Substitutions in a minibinder against PspE

The target is the bacterial thiosulfate sulfurtransferase PspE: MGLFTLLHSTDINAGVAKYTKTNGAVLLDVRTVEEYRDGHIEGSINLPLDRITAIENTVKDKNTPLFVHCHSGIRSGQAVSYLKRKGYTKIENIGGIKSYGGKVVRS

The starting design is a 94-residue minibinder: DEFLEFIREVGEGYKEYDKEDALAFYDLLERFFKQNPERVSPKALRAVRRVREAVEKNELSKELMREFRRILRENIKDLDETFDLYLEYWAKLQ

All structures and binding effects here come from computation, not measurement.

Assuming the binder acquires E5N/E9R, the complex is predicted to be far less stable. In the binder's first helix, Glu5 has no steady partner, while Glu9 rests against target Phe4. The variant cannot be placed reliably, so its contacts are unknown. Disturbed packing or the loss of two negative charges could be responsible. The starting design remains the running best.

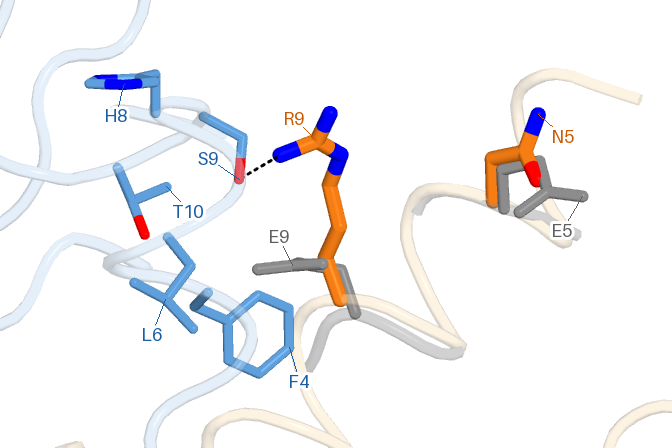
E5N/E9R near target Phe4, Leu6 and His8, with old side chains gray, new ones orange and target residues blue. In every panel, a dashed line is a polar contact in that particular model; some don't hold up in repeat predictions, and the text doesn't count them.

The predicted affinity class for E2Y/D18Y is severely compromised. Binder Glu2, in the first helix, forms a salt bridge with target Arg85, and Asp18, in a loop, forms another with target Lys98. Neutral tyrosines cannot replace these charge pairs, which may explain why no clear binding mode emerges.

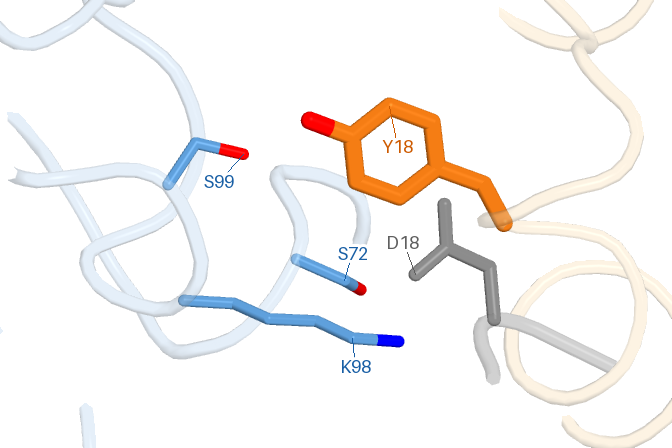
D18Y beside target Ser72, Lys98 and Ser99.

In the E5D/L28F variant, modelled recognition of the target is far poorer. Neither binder Glu5 nor Leu28, in the second helix, touches the target steadily, and the variant's placement is uncertain. The contacts do not explain this loss.

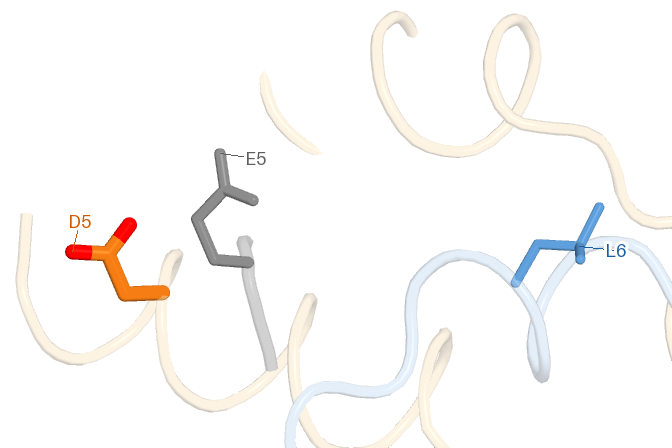
E5D near target Leu6.

With F83L/L87V in the binder, the complex is expected to be much less stable. Both positions lie in the fifth helix and press against target Ser81 and Arg85, with Leu87 also reaching target Tyr82. The replacements are still hydrophobic but smaller, so they may leave this patch poorly filled, although there is no dependable model to show it.

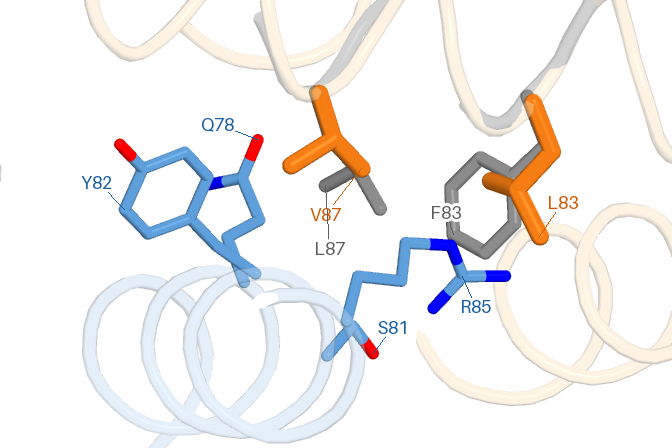
F83L/L87V overlaid on the earlier pose, with target Gln78, Ser81, Tyr82 and Arg85.

For E2D/Q94D, computed affinity falls sharply. Binder Glu2 pairs with target Arg85, and the terminal Gln94 lies against target Leu49. The new contacts are unresolved. Aspartate keeps the charge at position 2 but may be too short to reach, while at position 94 it would put a charge beside a hydrophobic side chain.

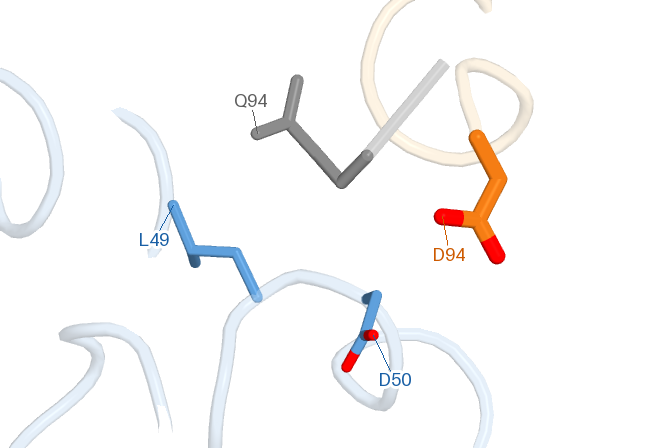
Q94D overlaid on the earlier pose, with target Leu49 and Asp50.

The E5D/D18G variant is predicted to recognize the target far less well, and it finds no convincing position. Binder Glu5 has no regular contact to lose, but glycine at 18 removes the carboxylate that pairs with target Lys98 and may loosen the loop. That is the more visible cost, though E5D could contribute.

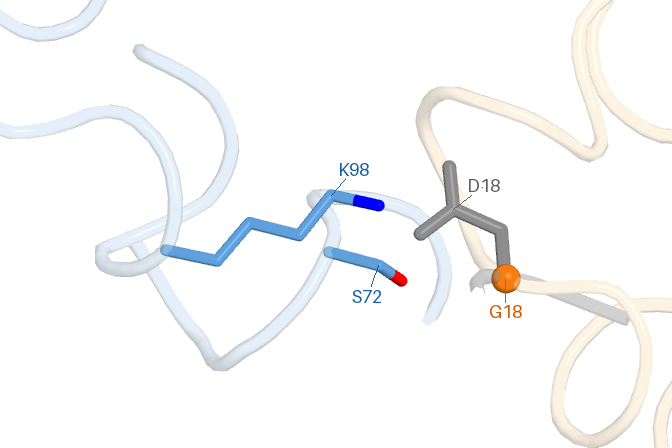
D18G overlaid on the earlier pose, with target Ser72 and Lys98.

If the binder takes on E9K/A91Q, the modelled complex is far less stable. Binder Glu9 leans on target Phe4, and Ala91, in the fifth helix, sits against target Tyr82. Lysine reverses a charge, and glutamine may crowd a spot that suits a methyl group. Without a trustworthy structure for the variant, both explanations remain inferences.

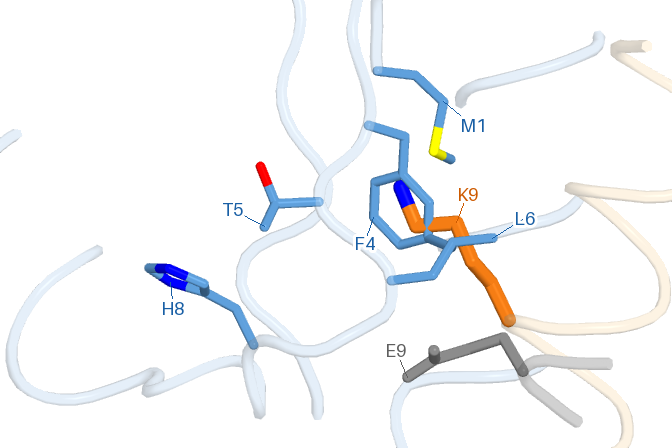
E9K overlaid on the earlier pose, with target Phe4, Thr5, Leu6 and His8.

The predicted affinity class for G13H/F83Y is improved. Binder Gly13, in the first helix, has no steady contact, whereas His13 lies against target His8. Tyr83 preserves the phenylalanine's packing against target Ser81 and Arg85 and adds a hydrogen bond to Ser81, a natural role for its hydroxyl. Elsewhere, the backbone of binder Tyr17 gains a hydrogen bond to target Lys98, and binder Asp18 gains one to target His71. Either substitution could account for the gain, and both are carried forward in the new running best.

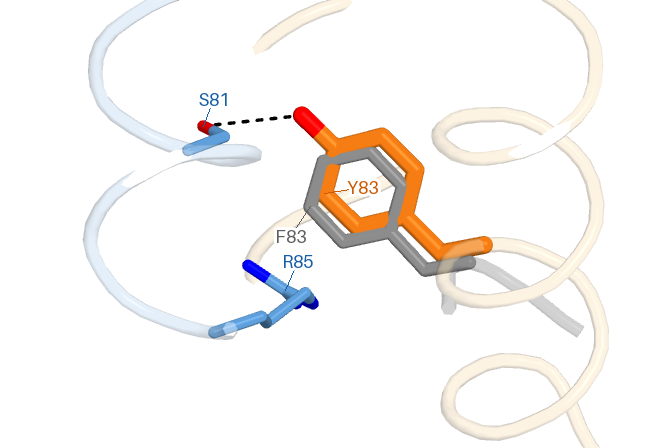
F83Y beside target Ser81 and Arg85.

In the V10I/L79I variant, predicted recognition is better still. Binder Val10, in the first helix, touches target Ile74, yet Ile10 has no lasting contact, and position 79, in the fifth helix, has none before or after. The gains lie elsewhere: binder Tyr17 settles against target Gly73, and Asp18 recovers its salt bridge with target Lys98. The backbone hydrogen bond to that lysine passes from binder Tyr17 to Glu16, while binder Asp18 and Asp21 lose packing against target His71 and Ile74, respectively. The benefit seems indirect, perhaps through helix packing that repositions the loop. This design becomes the running best.

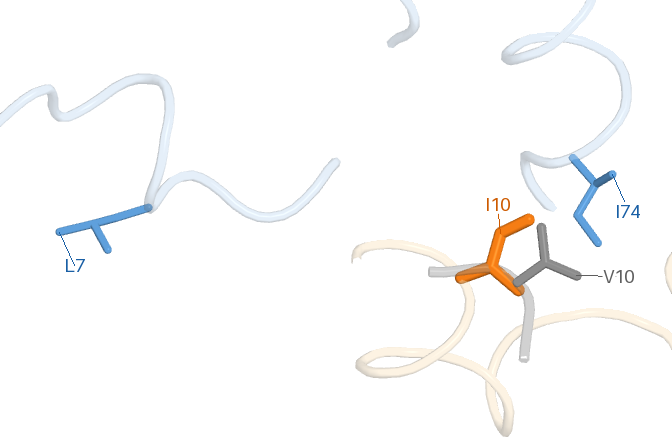
V10I near target Leu7 and Ile74.

Assuming the binder acquires H13G/L28Q, the complex is predicted to be about as stable as before. Binder His13 now only grazes target Ser9, and glycine gives up that contact. Gln28 brushes target Gln78, where Leu28 has no steady partner. The binder also shifts: its Glu9 meets target Thr5 and Leu6, and its Ile10 meets target Ile74. In exchange, binder Glu16 loses its backbone bond to target Lys98, and binder Tyr17 leaves target Ser72 and Gly73. These changes may roughly cancel, and the running best keeps His13 and Leu28.

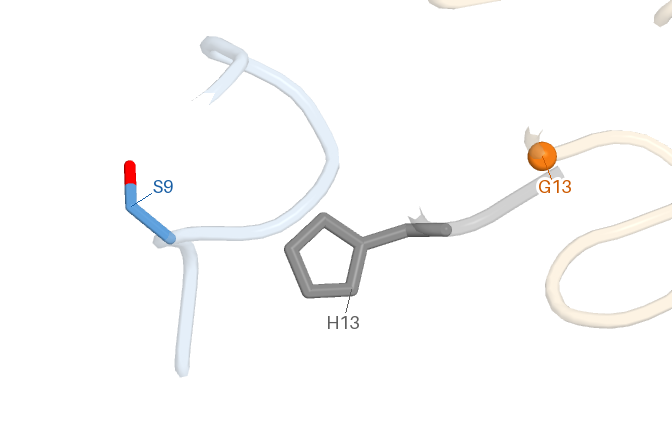
H13G near target Ser9.

Computed affinity for D21Y/W90K is severely compromised. Binder Asp21, in the second helix, hydrogen bonds to target Ser72 and pairs with target Arg75. Trp90, in the fifth helix, nestles among target Leu49, Ile52, Gln78, Ala79 and Tyr82 and hydrogen bonds to Gln78. The variant has no well-defined placement. Tyrosine lacks the charge for the salt bridge, and a flexible, charged lysine is probably a poor replacement for a broad ring on a largely hydrophobic patch.

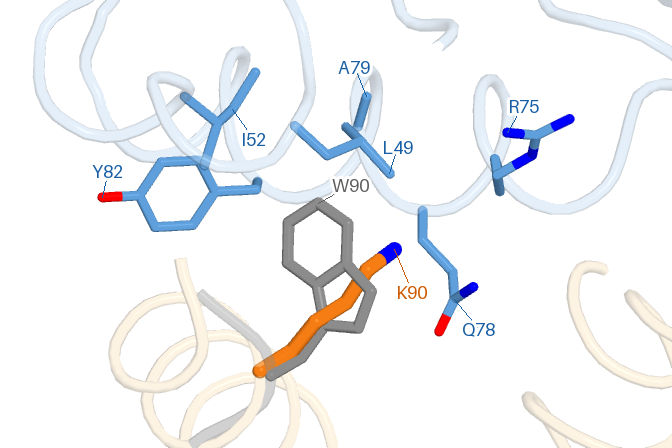
W90K overlaid on the earlier pose, with target Leu49, Ile52, Gln78, Ala79 and Tyr82.

In the E2I/D84L variant, recognition is expected to be far poorer. Binder Glu2 and the fifth helix's Asp84 both form salt bridges with target Arg85, and Glu2 also hydrogen bonds to target Ser81. Hydrophobic replacements can make none of these bonds. Leaving the arginine without either partner may be why no reliable complex appears.

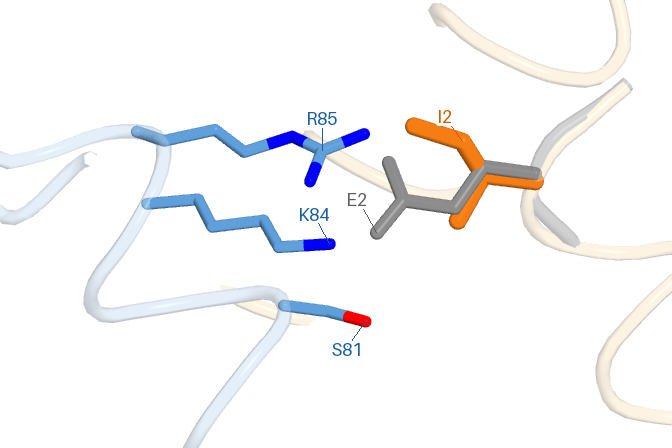
E2I overlaid on the earlier pose, with target Ser81, Lys84 and Arg85.

With Y17W/D18S in the binder's loop, the predicted complex is much less stable. Tyr17 lies along target Ser72, Gly73 and Ile74. Asp18 hydrogen bonds to target His71, makes a backbone hydrogen bond with target Ser72 and pairs with target Lys98. The new arrangement is uncertain, but tryptophan may be too bulky here, and serine cannot supply the charge.

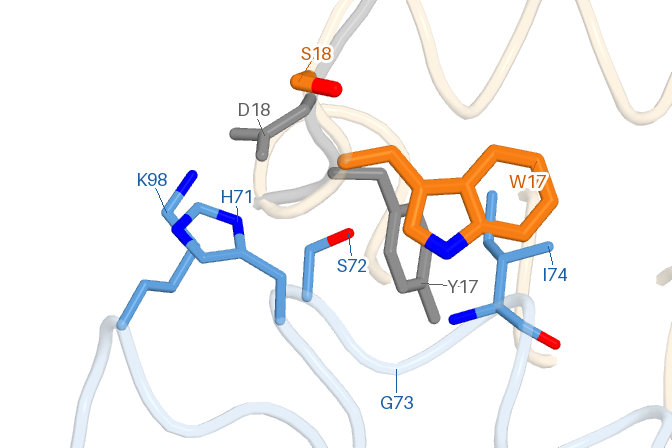
Y17W/D18S overlaid on the earlier pose, with target His71, Ser72, Gly73, Ile74 and Lys98.

For F6H/D18Y, modelled affinity drops steeply. Binder Phe6, in the first helix, covers target Ile74, Gly77 and Gln78, whereas the smaller, more polar His6 reaches only Gly77. Binder Tyr18 rests against target His71 but loses the aspartate's hydrogen bonds and its salt bridge with target Lys98. Both positions give up contacts, so both plausibly share in the loss.

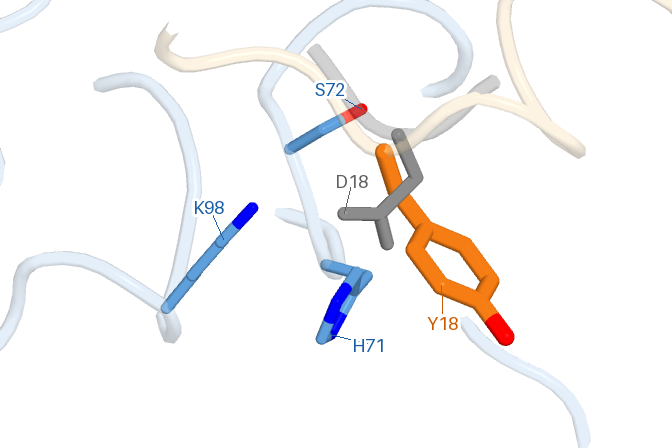
D18Y beside target His71, Ser72 and Lys98.

The D21T/E88R variant is predicted to recognize the target far less well, with no settled binding mode. Threonine removes the charge that pairs binder Asp21 with target Arg75 and may disturb its hydrogen bond to target Ser72. Binder Glu88, in the fifth helix, forms a salt bridge with target Lys86, which an arginine would probably repel.

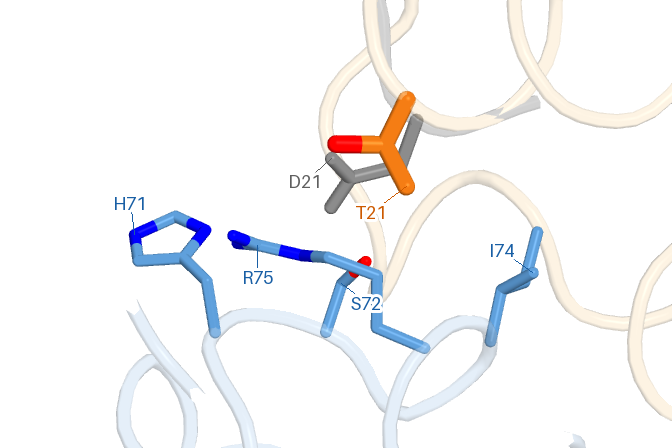
D21T overlaid on the earlier pose, with target His71, Ser72, Ile74 and Arg75.

If the binder takes on E16Y/A91W, the computed complex is far less stable. Tyr16, in the first helix, retains the backbone hydrogen bond to target Lys98. Trp91 lies against target Asp50 and Thr53 instead of Tyr82, the alanine's partner. Binder His13 and Asp18 even gain packing against target His8 and His71, and binder Asp21 gains a hydrogen bond to the backbone of target Ser72. The contacts do not readily explain so large a loss, though a bulky ring against polar residues may be unfavorable.

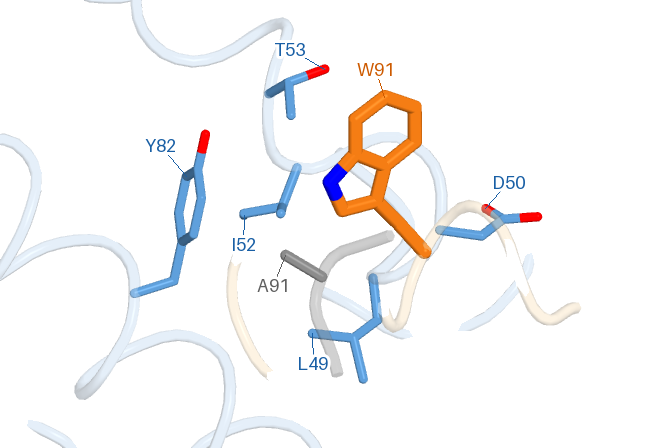
A91W near target Asp50, Thr53 and Tyr82.

The predicted affinity class for D18Q/D21N is severely compromised. Binder Asp18 and Asp21 pair with target Lys98 and Arg75 and hydrogen bond to target His71 and Ser72. Amides can still form hydrogen bonds, yet this variant cannot be positioned with confidence. That suggests charge matters at one or both positions, although glutamine's extra length could also interfere.

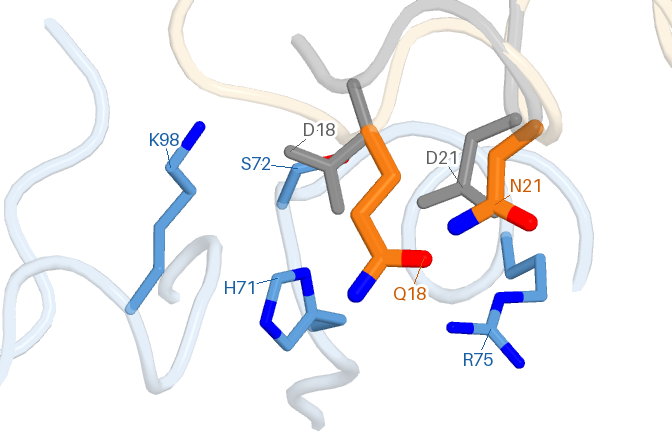
D18Q/D21N overlaid on the earlier pose, with target His71, Ser72, Arg75 and Lys98.

The best design overall carries V10I/G13H/L79I/F83Y and is predicted to bind far better than the start, with a confidently modelled interface.

Its sequence is: DEFLEFIREIGEHYKEYDKEDALAFYDLLERFFKQNPERVSPKALRAVRRVREAVEKNELSKELMREFRRILRENIKDIDETYDLYLEYWAKLQ

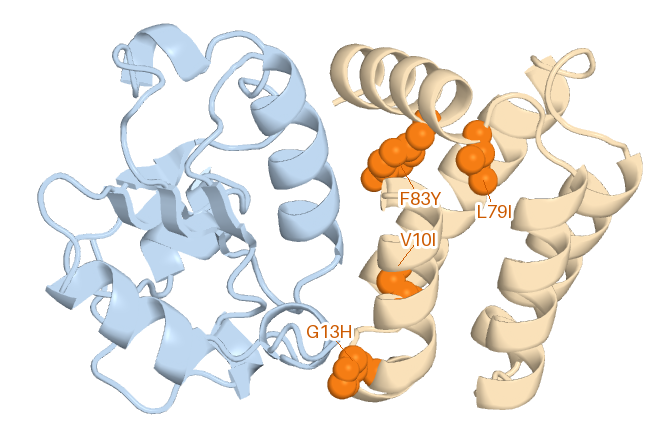
The whole final complex, with the target pale blue, the binder pale orange and the V10I/G13H/L79I/F83Y side chains as orange spheres.

The predictions favor a binder that meets PspE's positive charges with acidic side chains: Glu2 and Asp84 for target Arg85, Asp18 for target Lys98, Asp21 for target Arg75, and Glu88 for target Lys86. They also favor well-fitted hydrophobic and aromatic groups. Binder Phe6, Tyr17 and Phe25 gather around target Ile74, binder Leu87 and the small Ala91 meet target Tyr82, and binder Trp90 covers the patch between target Leu49 and Tyr82. At binder position 83, tyrosine offers both packing and a hydrogen bond to target Ser81. Ile10 and Ile79 are favored as a pair despite having no steady target contact, while His13 appears dispensable, at least alongside L28Q.

Because the substitutions come in pairs, each single-position preference is an inference. Taken together, the predictions argue against neutralizing, shortening or reversing the binder's interface acids, shrinking its packing residues or making them polar, and adding bulk at positions 17 and 91.